Designing a nanobody against a DUF551 domain-containing protein

The surface this nanobody covers is made mostly of loops, with short stretches of strand and helix. It belongs to the target, a DUF551 domain-containing protein from Gammaproteobacteria, and the sequence shown may be just one domain of that protein.

Target sequence: MQGTNRFKCSEKLPVIGDPVVAFLDGTPVVLFLNRVNLNDEITLSLQWEATYLPNEPIPFFDVEYWMPIPPIPEGE

Starting nanobody: EVQLVESGGGLVQPGRSLTLSCAASGFITSRIASGWYRQAPGKQRELVAAISSRSKYYADSVKGRFTISRDNAKNSIYLQMNSLRPEDTALYYCAAFDYKLKKLYWGQGTQVTVSS

Here is the predicted structure of the unmutated complex.
């Protein structure tokens, strides 16, 4: 039910605004998907953002896979 | 004030190839994702292919047949369309999204017709 359940962005996108583990050239990075243009026709206006680097958006198709951030089993 | 001008459309037989070109005027390509959309009569416009400084995107229906490329020196993008089929018949639009200005630009479209 978790751990290695990666999603292909071409099949399923994460909820807008929710942080996820995105795989950028195979490197896991915590990003969230955002839509900068509210026209609902265009996928080019989707972009990935990092909270610590808000001025460096990444086109949606530069990330091929993502997964939910796994919970830490202990220490809650 | 960015303008996109497409060219290369036309009437071709199935199985043949076409190259579409899109020349941009008045903007810098370093922060732009560019691509091609198509719209067949009675259908919604769909993204066919896109290119960024990092990667390329293809719709499943064209993967393996179409290739997108970019020439930054000429401020142009290209769509090589091989093994054309009647279902590829559509008006093809060049589009560009400037992530800094948050603005989407469209060309006027170039018609591609694939018919015997």
């Amino acid at each position: 039910m978790q751990g290695t359940n990666r999603f292909k962005c071409s099949e399923k996108l994460p909820v807008i605004g929710d942080p996820v583990v995105a795989f950028l050239d195979g490197t896991p990075v915590v990003l969230f998907l955002n839509r900068v243009n509210l026209n609902d026709e265009i996928t080019l206006s989707l972009q990935w953002e990092a909270t610590y680097l808000p001025n460096e958006p990444i086109p949606f198709f530069d990330v091929e896979y993502w997964m939910p951030i796994p919970p830490i089993p202990e220490g809650e | 004030e960015v303008q996109l001008v497409e060219s290369g459309g036309g009437l071709v037989q199935p199985g043949r190839s076409l190259t579409l070109s899109c020349a941009a005027s008045g903007f810098i390509t370093s922060r732009i994702a560019s691509g091609w959309y198509r719209q067949a009569p009675g259908k919604q416009r769909e993204l066919v292919a896109a290119i960024s400084s990092r990667s390329k995107y293809y719709a499943d229906s064209v993967k393996g047949r179409f290739t997108i490329s970019r020439d930054n020196a000429k401020n142009s993008i290209y769509l090589q369309m091989n093994s054309l089929r009647p279902e590829d018949t559509a008006l093809y639009y060049c589009a560009a999204f400037d992530y800094k200005l948050k603005k989407l630009y469209w060309g006027q479209g170039t018609q591609v017709t694939v018919s015997s």

All structures and binding effects described here are predicted by computation, not measured in a laboratory. Numbering runs sequentially along each chain, without an antibody numbering scheme, and residues are the binder's unless marked as the target's. CDR1, CDR2 and CDR3 are the nanobody's variable loops. The starting design has no reliable placement on the target.

1. Q: What does Tyr99Thr, in CDR3, do to the starting design? A: It ranks lower. A large aromatic side chain gives way to a small polar one, but neither design is placed reliably, so contacts cannot explain the result.

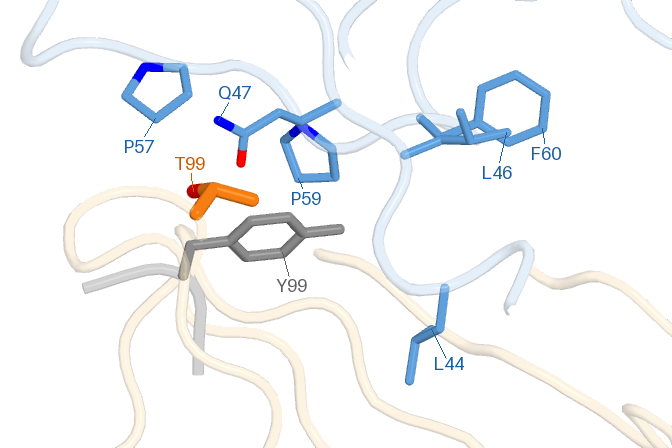
Tyr99Thr, with the old side chain in gray, the new one in orange, and target residues including Gln47, Pro57 and Pro59 in blue. These views use one predicted model apiece and draw its polar contacts as dashes; a bond that most other predictions lack is treated as absent in the text.

2. Q: How does the CDR2 swap Ala50Ile fare? A: The predicted effect is negative. Isoleucine adds branched, nonpolar bulk that may be hard to accommodate, though there is no dependable pose to check this against.

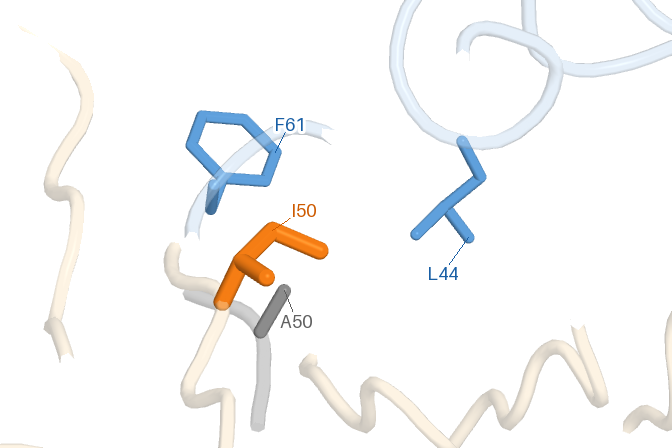
Ala50Ile with target Leu44 and Phe61.

3. Q: What happens when Ser52Asn and Tyr57His in CDR2 join Tyr99Asn in CDR3? A: The modelled interaction gets weaker. All the new side chains can form hydrogen bonds, but the placement remains uncertain, and no single swap can be blamed.

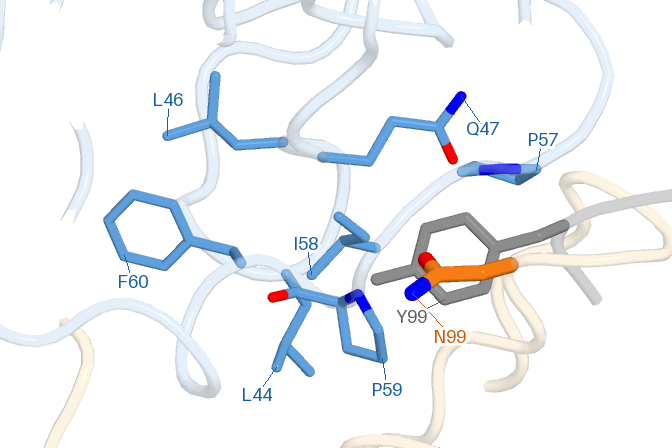
Tyr99Asn with target residues including Leu44, Gln47 and Pro57.

4. Q: What about a swap in each loop: Thr29Val in CDR1, Ser52Ile in CDR2 and Phe97Tyr in CDR3? A: This trial ranks lower, so the starting design remains the best design so far. Positions 29 and 52 lose a hydroxyl and position 97 gains one, with no trustworthy contacts to show which matters.

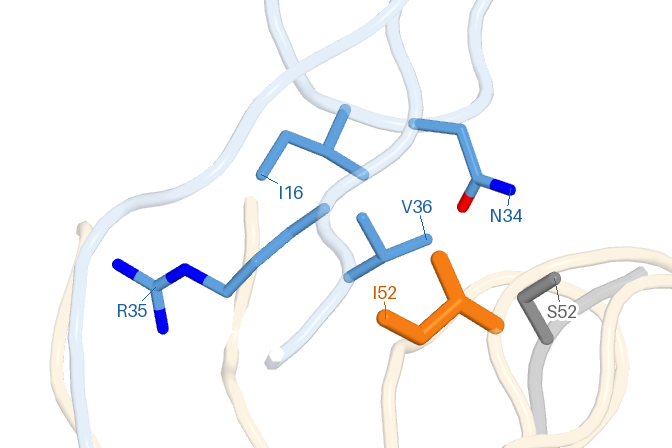
Ser52Ile, with the old binder laid onto the new pose, beside target Ile16, Asn34, Arg35 and Val36.

5. Q: What follows from changing CDR1 with Ile32Val, Ala33Val and Ser34Met? A: The design ranks higher, and all three swaps carry forward. The binder now has a credible pose, in which Val33 rests against target Leu44, Pro59 and Phe61, a nonpolar patch suited to valine's methyl groups. Val32 and Met34 make no consistent target contact. Val33 is a plausible contributor, but its neighbours could act by shaping the loop, so the credit stays with the group.

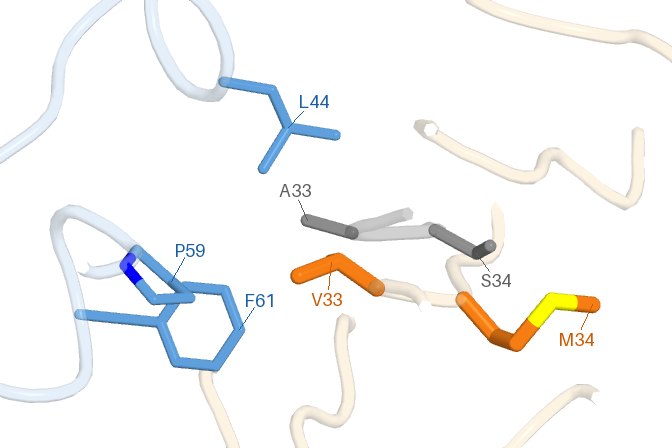
Ala33Val and Ser34Met with target Leu44, Pro59 and Phe61.

6. Q: How does Lys102Arg in CDR3 compare with the best design so far? A: The predicted effect is about neutral, and Lys102 stays. Both side chains lie against target Val36. Each is long and positively charged, and either one's hydrocarbon stem can probably supply this contact.

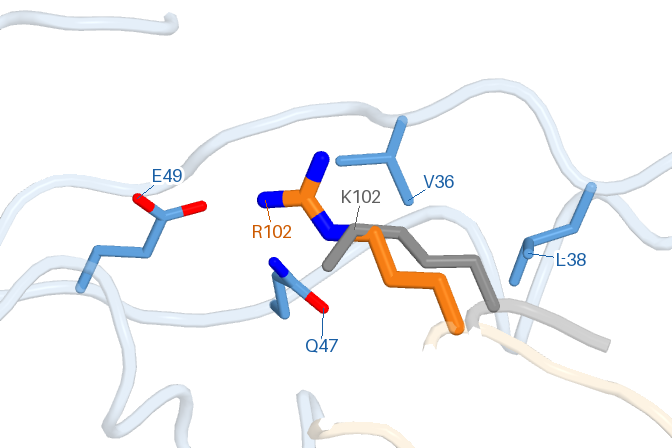
Lys102Arg with target Val36, Leu38, Gln47 and Glu49.

7. Q: What comes of Ser55Lys and Tyr57Thr in CDR2, with Tyr99Trp in CDR3? A: The combination is predicted to destabilize the complex. Beforehand, Ser55 hydrogen-bonds to target Asp62 and the backbone of target Phe61, Tyr57 leans on that phenylalanine, and Tyr99 meets target Gln47, Pro57 and Pro59. Afterwards the pose is uncertain, and disturbing any of these contacts could be the cause.

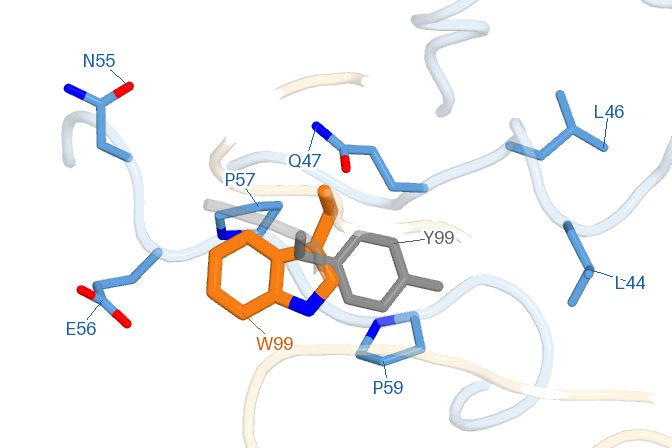
Tyr99Trp with target residues including Gln47, Glu56, Pro57 and Pro59.

8. Q: What does Tyr57Asn do by itself in CDR2? A: The modelled interaction gets much weaker. Tyrosine packs against target Phe61, whereas the asparagine variant has no dependable placement. A short, polar amide is probably a poor partner for that hydrophobic ring.

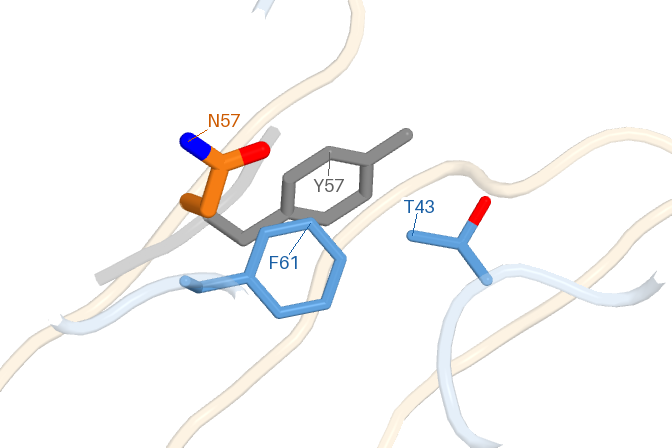
Tyr57Asn with target Thr43 and Phe61.

9. Q: Where does the CDR2 swap Ser52Gly rank? A: It ranks far lower. Ser52 sits against target Phe61 and hydrogen-bonds to target Asp62, and with glycine the binder loses its defined pose. Removing the hydroxyl is a likely reason, although glycine may also loosen the loop.

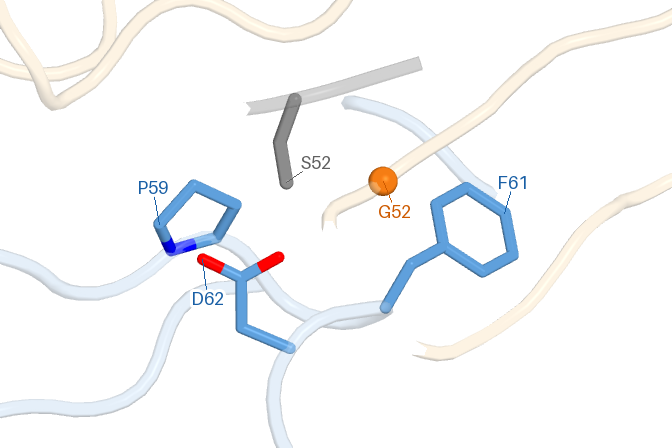
Ser52Gly with target Pro59, Phe61 and Asp62.

10. Q: How do Ala50Asn and Ser55Ala in CDR2 combine with Phe97Ser in CDR3? A: The predicted effect is strongly negative. Ala50 touches target Phe61 and Phe97 touches target Leu38, and both positions turn polar. Ser55 meanwhile loses the hydroxyl suited to its hydrogen bonds with target Asp62 and the Phe61 backbone. Any of these mismatches might explain why the variant cannot be placed reliably.

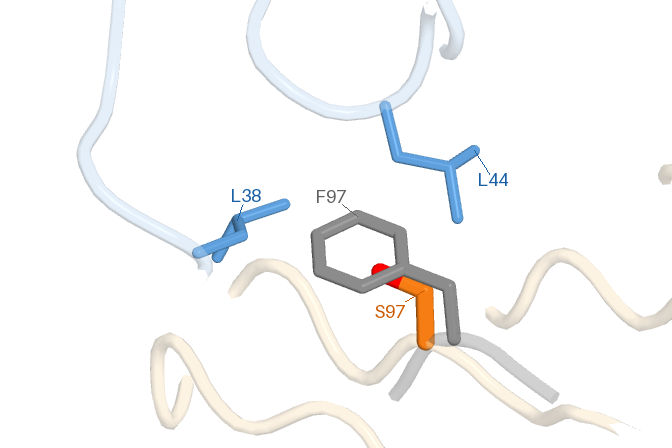
Phe97Ser with target Leu38 and Leu44.

11. Q: What is the effect of Arg54Tyr in CDR2? A: It is predicted to destabilize the complex. Arg54 lies against target Leu24 and Asp62 and forms salt bridges with target Asp25 and Asp62. The tyrosine variant has no clear pose. Since it keeps bulk but gives up charge, the result suggests that this acidic spot favors a positive partner.

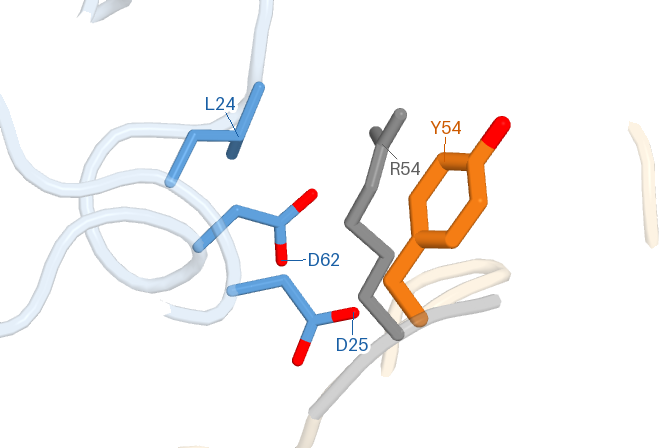
Arg54Tyr with target Leu24, Asp25 and Asp62.

12. Q: What happens with Val33Ser in CDR1, Ser52Val in CDR2 and Tyr99Lys in CDR3? A: The design ranks much lower. Position 33 turns polar where it meets target Leu44, Pro59 and Phe61, position 52 loses its hydroxyl beside target Asp62, and a flexible, charged chain replaces the ring against target Gln47, Pro57 and Pro59. The pose becomes unreliable, and the three effects cannot be separated.

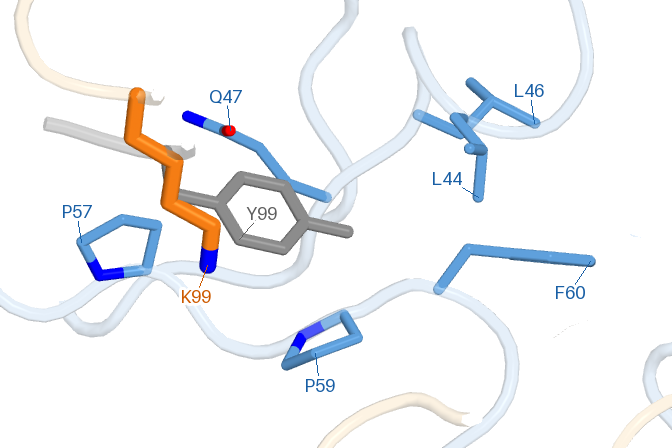
Tyr99Lys, with the variant laid onto the earlier design's pose, beside target residues including Gln47, Pro57 and Pro59.

13. Q: How do Ile51Gly and Ser55Gly in CDR2 fare alongside Tyr99Arg in CDR3? A: Together they make the modelled interaction far weaker. Ile51 only grazes target Phe61, but Ser55 hydrogen-bonds to target Phe61 and Asp62, and Tyr99 covers target Gln47, Pro57 and Pro59. No convincing pose remains, perhaps through lost contacts, a floppier CDR2, or both.

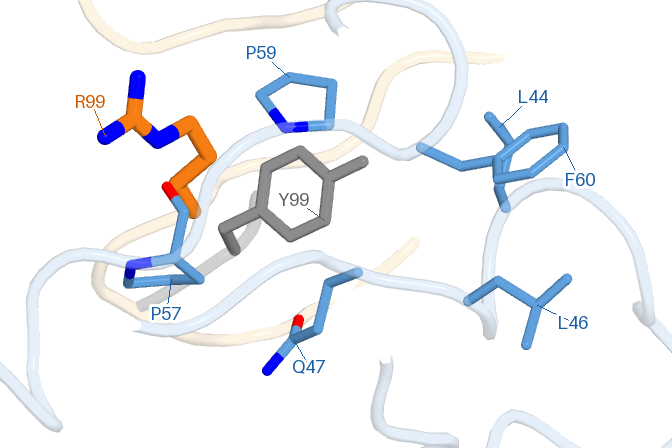
Tyr99Arg, with the variant overlaid on the earlier design's pose, beside target residues including Gln47, Pro57 and Pro59.

14. Q: What does Tyr99Val do alone in CDR3? A: Its predicted effect is negative. Tyrosine spans target Gln47, Pro57 and Pro59, while valine leaves the placement in doubt. Nonpolar character alone seems insufficient, and tyrosine's particular reach and shape may matter.

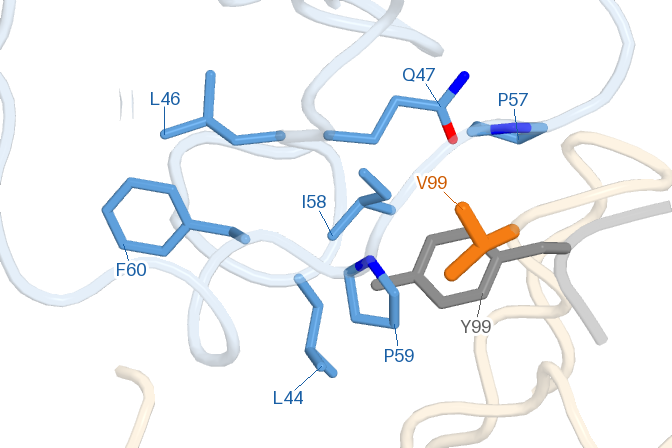
Tyr99Val with target residues including Leu44, Gln47, Pro57 and Pro59.

15. Q: What comes of Tyr57Leu in CDR2, with Phe97Leu and Leu101Ile in CDR3? A: The set is predicted to stabilize the complex and becomes the best design so far. Leu57 keeps the contact with target Phe61, while Leu97 retains target Leu38 and adds target Leu44. Position 101 has no consistent target contact before or after. Elsewhere, Ser52 gains packing against target Pro59, and Ser55 against target Phe61. Positions 57 and 97 apparently can do without a ring if they stay hydrophobic, though no swap is isolated here.

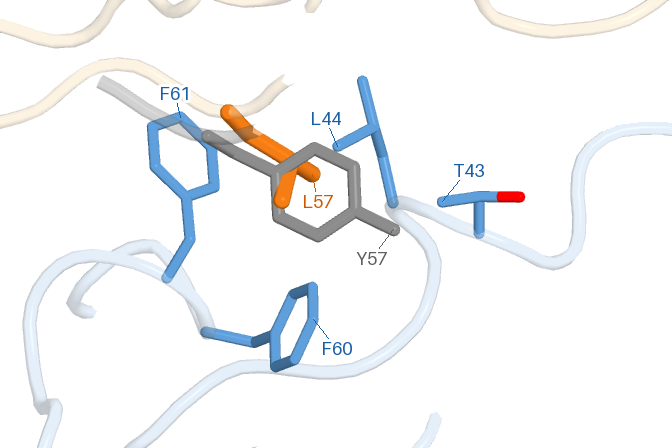
Tyr57Leu with target Thr43, Leu44, Phe60 and Phe61.

16. Q: Where do Ser52Gly and Arg54Ser in CDR2, plus Lys102His in CDR3, leave the design? A: It ranks far lower. The swaps remove the serine that contacts target Pro59, Phe61 and Asp62, the arginine that pairs with target Asp25 and Asp62, and the lysine against target Val36. The pose is no longer dependable. This agrees with trials 9 and 11, while the histidine's share is unknown.

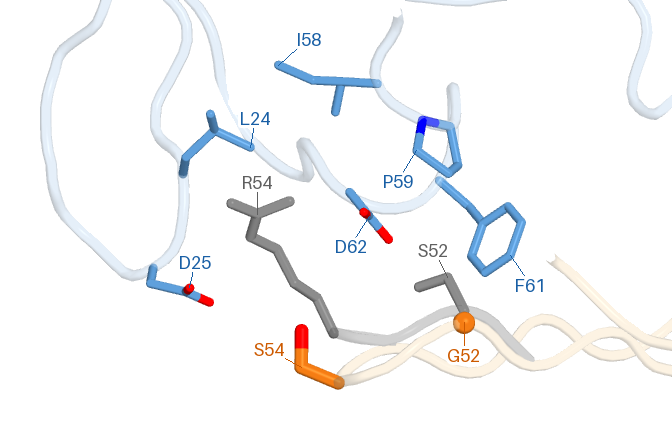
Arg54Ser and Ser52Gly, with the variant laid onto the earlier design's pose, beside target residues including Asp25, Phe61 and Asp62.

17. Q: How does the CDR3 swap Leu104Ala fare? A: The modelled interaction gets much stronger, and the swap is kept. Leu104 rests on target Glu41, whereas Ala104 meets target Leu38 and makes a backbone hydrogen bond to target Asn39. Arg45 gains a hydrogen bond to the backbone of target Asp40, Leu97 reaches target Glu41, and Tyr99 reaches target Val36, although Ser52 and Tyr99 both lose target Pro59. The smaller side chain probably lets this target loop settle closer.

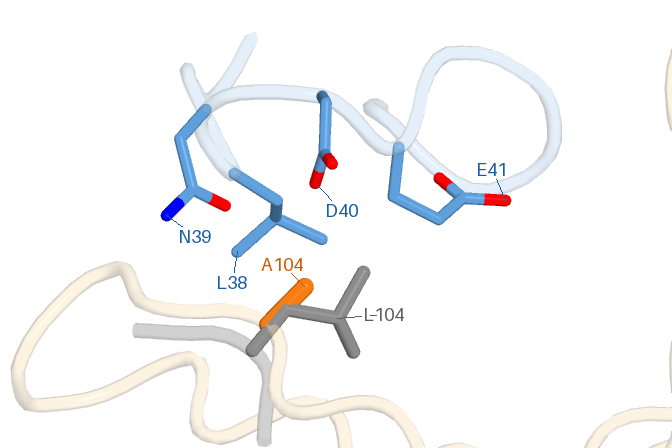
Leu104Ala with target Leu38, Asn39, Asp40 and Glu41.

The best design overall comes from trial 17 and carries Ile32Val, Ala33Val, Ser34Met, Tyr57Leu, Phe97Leu, Leu101Ile and Leu104Ala. It ranks far higher than the start, and its interface is predicted with moderate confidence.

Final nanobody: EVQLVESGGGLVQPGRSLTLSCAASGFITSRVVMGWYRQAPGKQRELVAAISSRSKLYADSVKGRFTISRDNAKNSIYLQMNSLRPEDTALYYCAALDYKIKKAYWGQGTQVTVSS

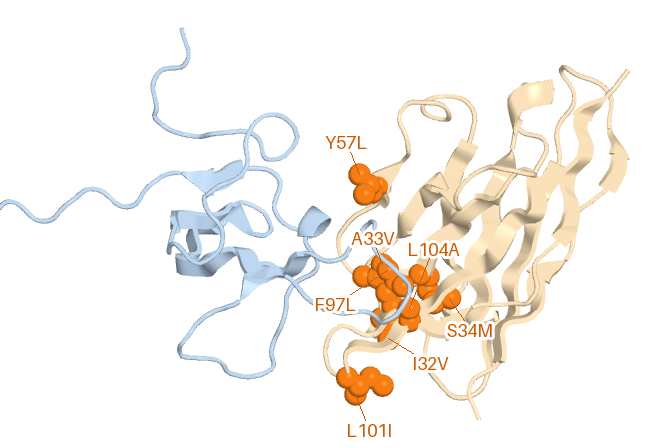
The whole final complex, with the target in pale blue, the binder in pale orange, and side chains that differ from the start as orange spheres.

For this target, the predictions favor a binder that surrounds target Phe61 with nonpolar side chains, here Val33, Ala50 and Leu57. The acidic residues nearby call for small hydrogen-bonding partners, Ser52 and Ser55 for target Asp62, and a positive charge, Arg54, for target Asp25 and Asp62. In CDR3, the predictions favor a hydrophobic residue at 97 against target Leu38 and Leu44, a small one at 104, and tyrosine at 99, which in the final model also hydrogen-bonds to the backbone of target Leu44. Position 102 accepts lysine or arginine.

Other modelled contacts remain untested by swaps: framework Tyr37, Arg45 and Trp106 engage the target's Asp40 and Glu41 loop, Leu47 meets target Thr43 and Leu44, and Lys100 forms a salt bridge with target Glu56.

The single swaps argue against glycine at 52, tyrosine at 54, asparagine at 57, valine at 99 and the bulk of leucine at 104, and also, in the starting design, against isoleucine at 50 and threonine at 99. Polar residues at 33, 50 and 97 look best avoided too, although that prediction rests only on combined swaps.